# Reshaping a minibinder against a bacterial PIN family toxin

The target is a putative PIN family toxin component of a bacterial toxin-antitoxin system.

Target sequence: MLPIVVFDTNVLLSAIGWRGRPALCLDRVRHGLAIGFTSEDLLQELRDKLRTKLVFSDSQVEQTLTYILSFIRITKIKENIMFIAADPDDDRVLECAVAAGANYLVTGDRRHLLPLRSFRTIEIITVAEFLTLVPDTQ

Starting minibinder, 88 residues: DEEETESDRRFVKGFKKKMKKLGKKYLKKKGYPGFVESMTDEEFDELIERKLRKAVKKAKKRGYSDEDDYDLIKILDIFYELIEEEAQ

Predicted complex (target, then binder):
């Protein structure tokens, strides 16, 4: 069936702030080629980073979240994970991926997430790897 | 010191305009509007390009990015640190 994917917050920020490969990953989900999930914790992180890093107004944040949620679903966290002591935000994305039953976790985090290569049955991959694994048909 | 590649130069050229806009907004929000206004547009352009080039170099040195995959948010974080440091 369709692959289930979770994007880390920086991948979403990159997709929102710039054209490029991260935006193509979101297009795969928007086009129905993958099923995308997020969580309330990840959405709060996204809200904060849209304001602080992309210097979005409250109106721009609201418009962006409305757009993202038109094609990305929210999962309810099923368990707390404390695996990566150095970065609790990485644990939040792992919690989301586990709760969603994700096949893929897409990240640029070469320091903590990517070196794992997998977490349980979840494959931890780059933006470039995701685009290869889920090509745009048609 | 890590060499600046052709890919790095293309990245800088392609994102300079957006980084200038973000840098200005960021510095104003952090309380440095006087620093921004103390420079001509040309001086600010040169500062932004210089700091963006340095941010790319630092991101590569720290393992966040390479020629195949630029971590835009890590580059932005470093860029903000560098321009804020200049404003102090």
């Amino acid at each position: 069936m369709l692959p289930i994917v979770v994007f880390d917050t920086n991948v979403l920020l990159s997709a929102i702030g710039w054209r490029g490969r991260p935006a193509l990953c979101l297009d795969r989900v928007r086009h129905g080629l993958a099923i995308g999930f997020t969580s309330e914790d990840l959405l709060q992180e996204l809200r904060d980073k849209l304001r602080t890093k992309l210097v979005f107004s409250d109106s721009q944040v609201e418009q962006t979240l409305t757009y993202i949620l038109s094609f990305i679903r929210i999962t309810k966290i099923k368990e707390n994970i404390m695996f990566i002591a150095a970065d609790p935000d990485d644990d939040r994305v792992l919690e989301c991926a586990v709760a969603a039953g994700a096949n893929y976790l897409v990240t640029g985090d070469r320091r903590h997430l990517l070196p794992l290569r997998s977490f349980r049955t979840i494959e931890i991959i780059t933006v470039a790897e995701f685009l290869t694994l889920v090509p745009d048909t048609q | 010191d890590e060499e600046e590649t052709e890919s790095d130069r293309r990245f800088v050229k392609g994102f300079k305009k957006k980084m200038k806009k973000l840098g200005k907004k960021y510095l104003k929000k952090k309380g440095y509007p006087g620093f921004v206004e103390s420079m001509t547009d040309e001086e600010f352009d040169e500062l932004i390009e210089r700091k963006l080039r340095k941010a790319v170099k630092k991101a590569k040195k720290r393992g966040y990015s390479d020629e195949d995959d630029y971590d835009l948010i890590k580059i932005l974080d470093i860029f903000y640190e560098l321009i804020e440091e200049e404003a102090q």

The site centres on the target's W18, whose aromatic ring meets helices 1 and 4 of the binder. These helices also reach target residues R51 to V55, while the binder loop before helix 4 faces the target's G108 to R111 loop.

Nothing here is measured: structures and outcomes alike are computed predictions. Each variant is built on and compared with the baseline, the best design so far.

## K25A

The K25A change is predicted to hurt binding. Alanine still rests against target V55, but binder K29 loses its hydrogen bond to the target's R51 backbone, and binder I73 leaves target W18. The cost may therefore be indirect.

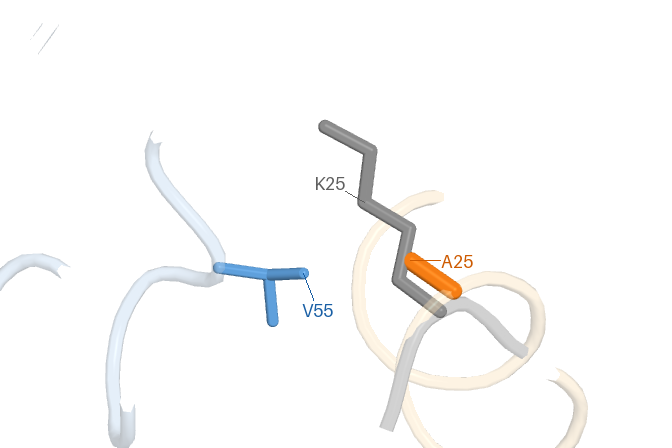
K25A beside target V55, with the old side chain gray, the new one orange and the target blue. The close-ups each come from a single predicted structure, whose polar contacts are dashed; the description keeps to bonds found in a majority of the models.

## K18G+G63Y

As a result of K18G+G63Y, predicted affinity decreases. Binder K18 hydrogen-bonds to the target's G17 backbone and lies against W18; glycine does neither and generally destabilizes helices. The new Y63 reaches target R111, but its neighbour Y64 stops packing there.

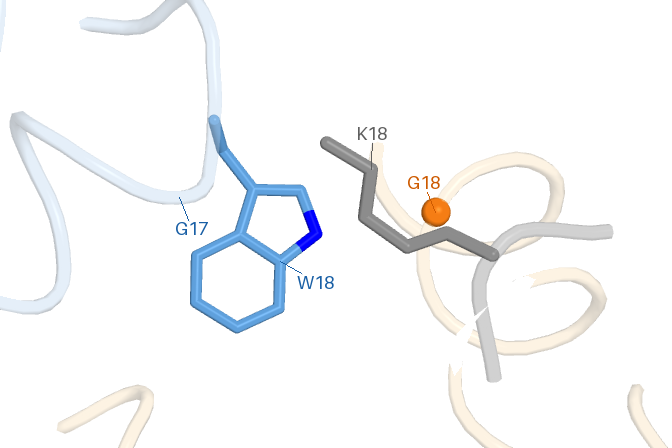
K18G with target G17 and W18.

## I73L+K74R+D77I

This variant is predicted to be strongly affinity-lowering. In the baseline, binder I73 nestles among target N10, L13, W18 and K53, K74 grazes N10, and D77 forms a salt bridge with K53. The altered binder cannot be placed reliably, so lost fit and lost charge pairing are only plausible causes.

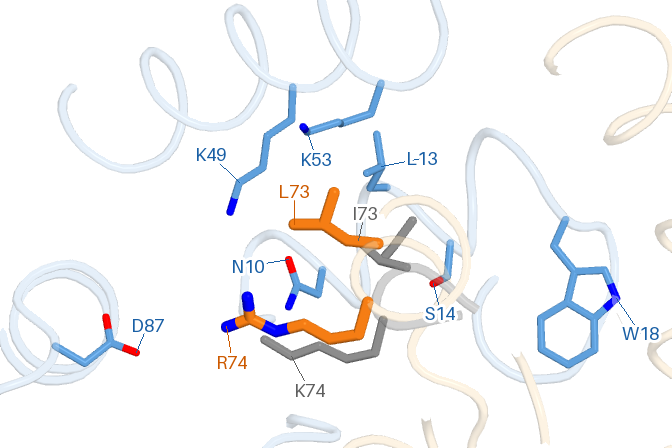
I73L and K74R among target residues including N10, L13, W18 and K53.

## Y64K

Y64K in the binder weakens modelled binding to the target. The loop tyrosine lies against target R111 and hydrogen-bonds to it, whereas lysine finds no lasting partner. A positive charge probably suits this arginine-bearing loop poorly.

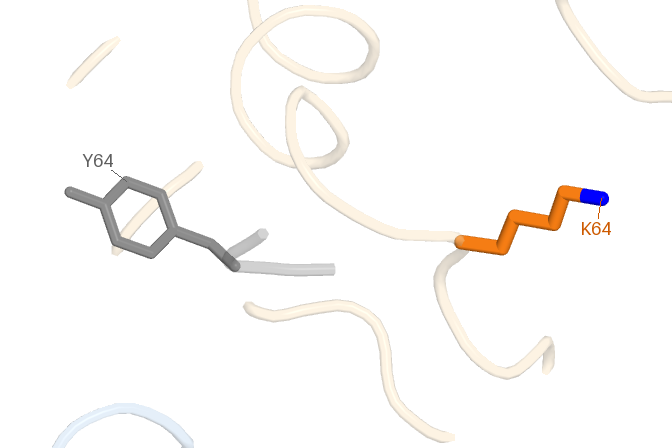
Y64K, with the old binder overlaid on the new pose.

## Y64F+S65Y+D77P

These replacements are expected to hurt binding. Binder F64 stays against target R111 but, lacking the hydroxyl, loses the hydrogen bond, and Y65 makes no stable contact. Proline at 77 removes the salt bridge to target K53 and may distort helix 4.

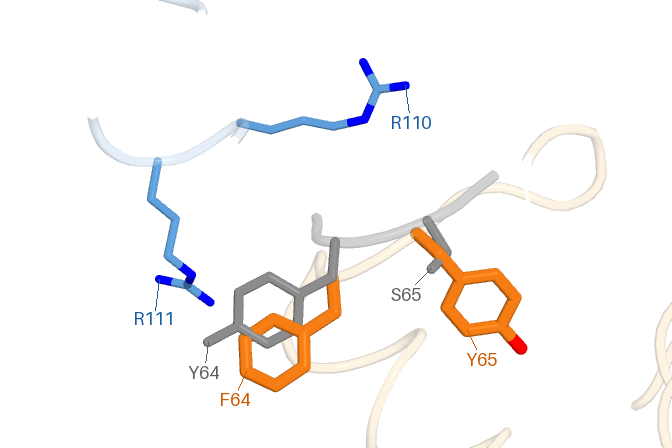
Y64F and S65Y with target R110 and R111.

## K18T+D69W+Y80L

With K18T+D69W+Y80L, computed affinity falls sharply. The original residues all make polar contacts: binder K18 with the target's G17 backbone, D69 with target R110, and Y80 with the target's K53 backbone. No dependable complex emerges, and the damage cannot be assigned to any one replacement.

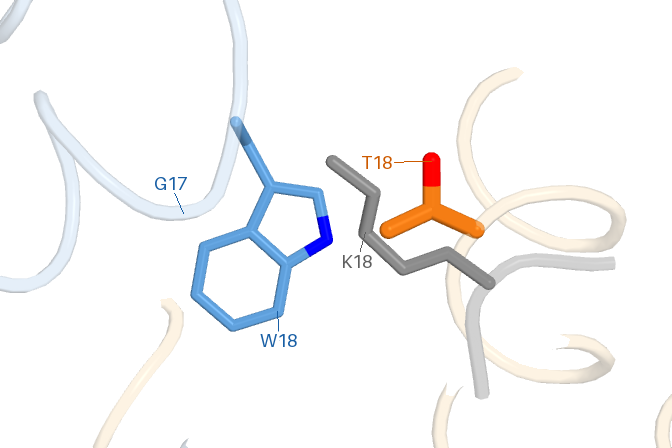
K18T with target G17 and W18.

## M19Y+K25A+L72K

Variant M19Y+K25A+L72K is predicted to be affinity-enhancing and replaces the starting design as the baseline. Binder Y19 keeps methionine's packing against target W18 and adds a hydrogen bond to it. K72 retains leucine's contact with target W18 but not S14, and A25 stays on target V55. Since K25A alone is unfavorable, the gain probably involves one or both of the other replacements.

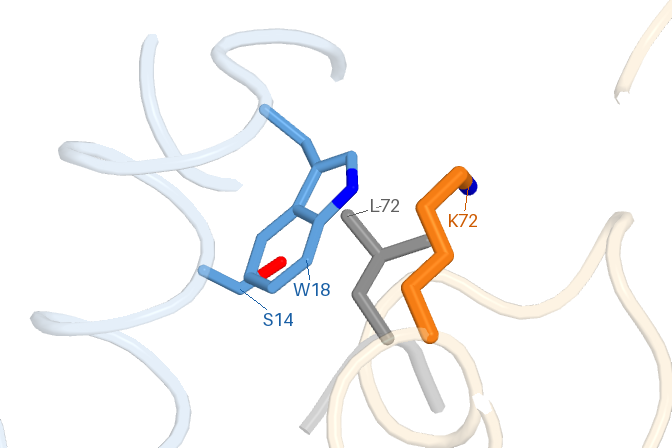
L72K with target S14 and W18.

## K18L

K18L in the binder strengthens predicted binding and is carried forward. In the current baseline, this helix 1 lysine touches target G17 and hydrogen-bonds to its backbone. Leucine trades that for packing against target W18, suggesting that nonpolar cover for the ring is worth more here.

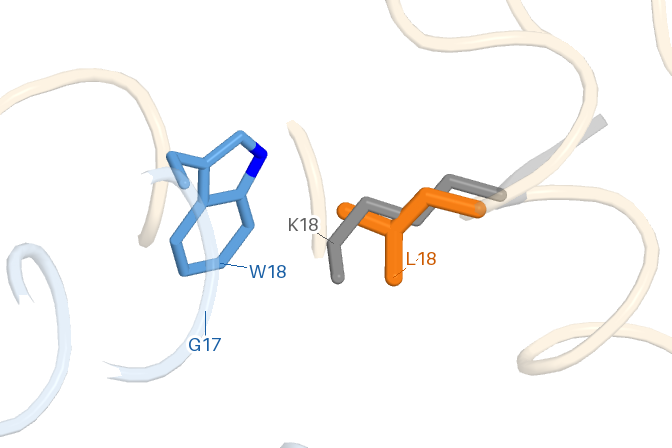
K18L with target G17 and W18.

## T40S+K58I+D69E

The T40S+K58I+D69E change hurts modelled binding. Binder positions 40 and 58 have no lasting target contact before or after. E69 keeps aspartate's links to target S14 and P22 and its salt bridge with R21, losing only the packing against R21. The contacts do not clearly explain the decline.

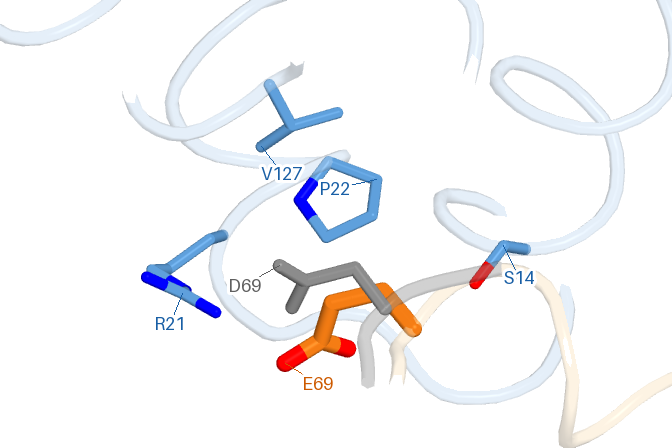
D69E with target S14, R21, P22 and V127.

## D68N+Y70D

As a result of D68N+Y70D, predicted affinity increases, and both replacements join the baseline. Binder position 68 exchanges a salt bridge with target R110 for packing and a hydrogen bond at the target's G108 backbone. Neighbouring D69 leaves target R21 and settles against S14.

Binder D70 keeps tyrosine's packing against target N10, G108 and D109, but loses its hydrogen bonds and brings negative charge near the target's acidic D8 and D109. That looks unfavorable, so N68 may drive the gain, though no variant isolates it.

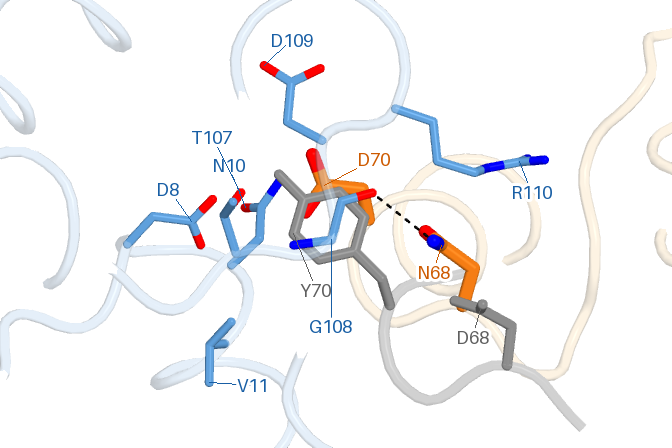
Y70D and D68N with target residues including D8, N10, G108, D109 and R110.

## F11E+G63Y

Variant F11E+G63Y is computed to be affinity-lowering. Binder F11 only brushes target W18, and glutamate makes no stable contact. Y63 loses the hydrogen bond from glycine's backbone to target R110, perhaps because a bulky residue changes the loop's shape.

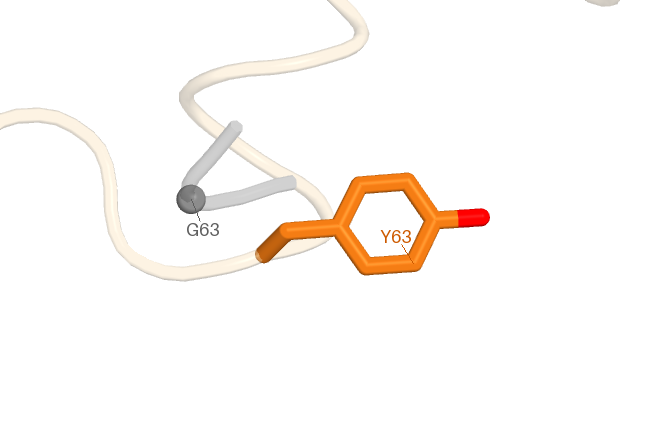
G63Y in the binder.

## G63D

G63D in the binder leaves predicted binding about as it is, so the baseline keeps glycine. Aspartate preserves the backbone hydrogen bond to target R110 without adding a salt bridge. Glycine itself thus appears dispensable here.

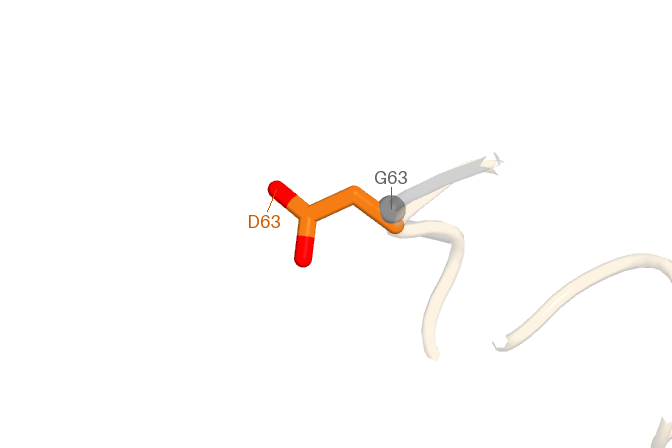
G63D in the binder.

## D69F

The D69F change is predicted to hurt binding. Phenylalanine reaches the target's nonpolar V11, P22 and V127, but gives up aspartate's hydrogen bond to target S14. Binder N68 also loses its bond to target G108. The new hydrophobic contact apparently cannot repay these polar losses.

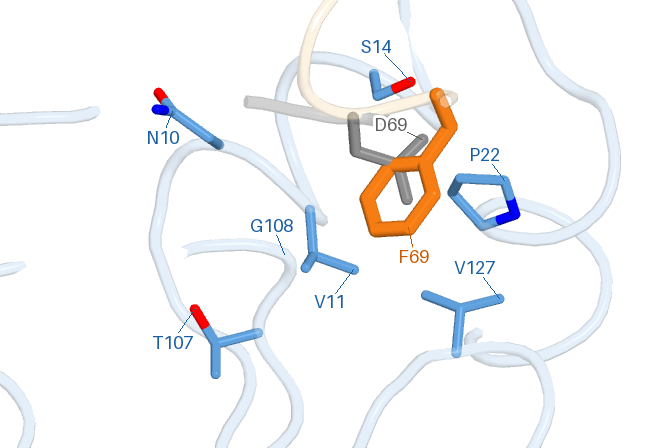
D69F with target residues including V11, S14, P22 and V127.

## F15Q+K72L

With F15Q+K72L, expected affinity decreases. Binder position 15 swaps aromatic packing against target W18 for a hydrogen bond. L72 still touches that ring but cannot make the hydrogen bond to target S14 that lysine now provides. Either loss could matter.

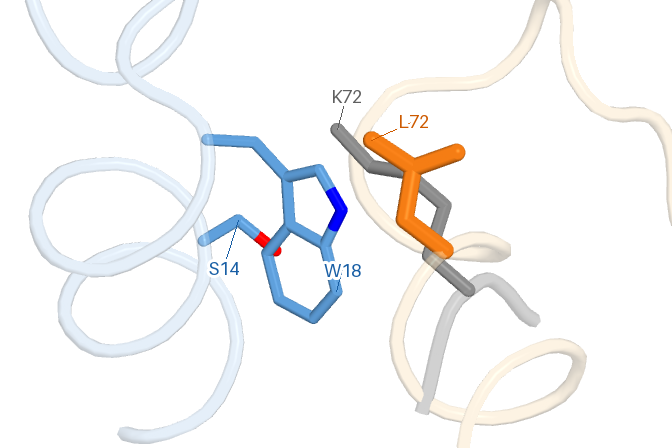
K72L with target S14 and W18.

## Y26N+D71A

Variant Y26N+D71A is predicted to lower affinity greatly. Where binder Y26 only grazes target V55, asparagine hydrogen-bonds to its backbone and to target Q60. Alanine at 71 removes a salt bridge with target R110. The binder shifts, and its L18 and Y19 come off target W18, which probably outweighs the new bonds.

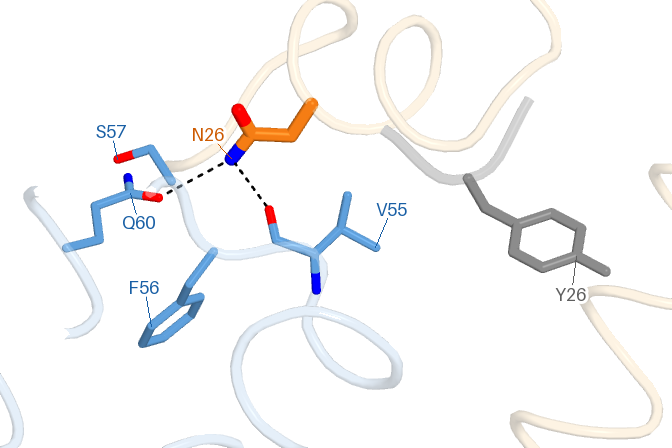
Y26N with target V55, F56, S57 and Q60, the old binder overlaid on the new pose.

## L22P+D69S

L22P+D69S in the binder weakens computed binding. Position 22 moves from target L54 to V55, and position 69 leaves target S14 for N10 and V11. Binder L18 and Y19 again lose target W18, plausibly because proline disturbs helix 1.

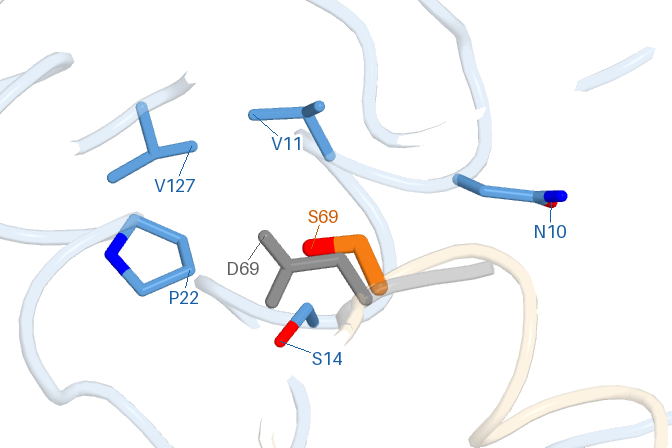
D69S with target N10, V11, S14, P22 and V127.

## D70Q+I73N

The D70Q+I73N change is predicted to hurt binding severely. Binder Q70 removes the like-charge pairing but packs only against target G108. N73 hydrogen-bonds to target S14 and W18 in place of isoleucine's broad contact with N10, L13, W18 and K53. A small polar group likely fills that space poorly.

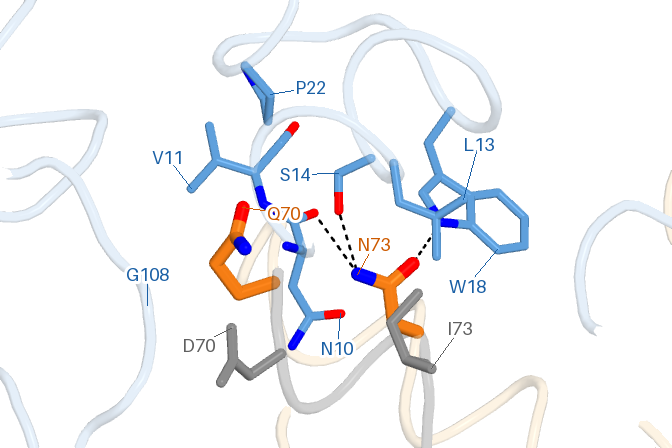
D70Q and I73N with target residues including N10, L13, S14, W18 and G108.

## G63L+N68Q+D77Y

As a result of these replacements, predicted affinity drops steeply. Binder L63 loses the backbone hydrogen bond to target R110, the longer Q68 no longer holds target G108, and Y77 cannot form the salt bridge with target K53. Losses on both sides of the site may add up.

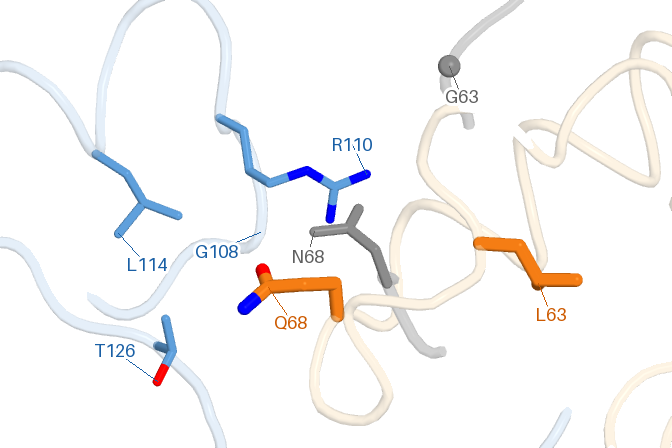
N68Q and G63L with target G108, R110, L114 and T126.

## The final design

The best design carries K18L+M19Y+K25A+D68N+Y70D+L72K. It is predicted to bind far better than the start, with a confidently modelled interface.

Final sequence: DEEETESDRRFVKGFKKLYKKLGKAYLKKKGYPGFVESMTDEEFDELIERKLRKAVKKAKKRGYSDENDDDKIKILDIFYELIEEEAQ

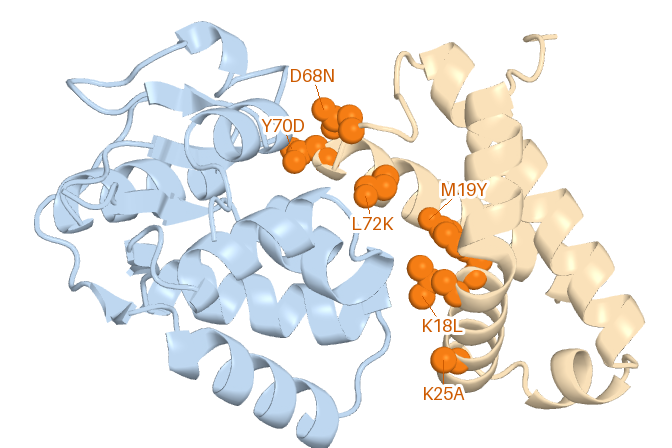
The final complex, with the target pale blue, the binder pale orange and the replaced side chains as orange spheres.

## What this target wants

The predictions favor surrounding target W18 with nonpolar and aromatic side chains: binder F15, L18, Y19, I73 and L76, with Y19 adding a hydrogen bond. Of the retained replacements, only K18L shows its benefit in isolation.

Around that core, they favor well-placed polar groups: a short amide at binder 68 for the target's G108 backbone, aspartate at 69 and lysine at 72 for target S14, and acids at 71 and 77 for target R110 and K53. Binder Y80 also holds the target's K53 backbone, and either glycine or aspartate suits position 63.

They disfavor bulky residues at binder 63 and 69, polar ones at 15 and 73, and proline in the contacting helices, although most of that evidence comes from combined replacements. New contacts tend not to pay when they pull the binder away from target W18 or S14.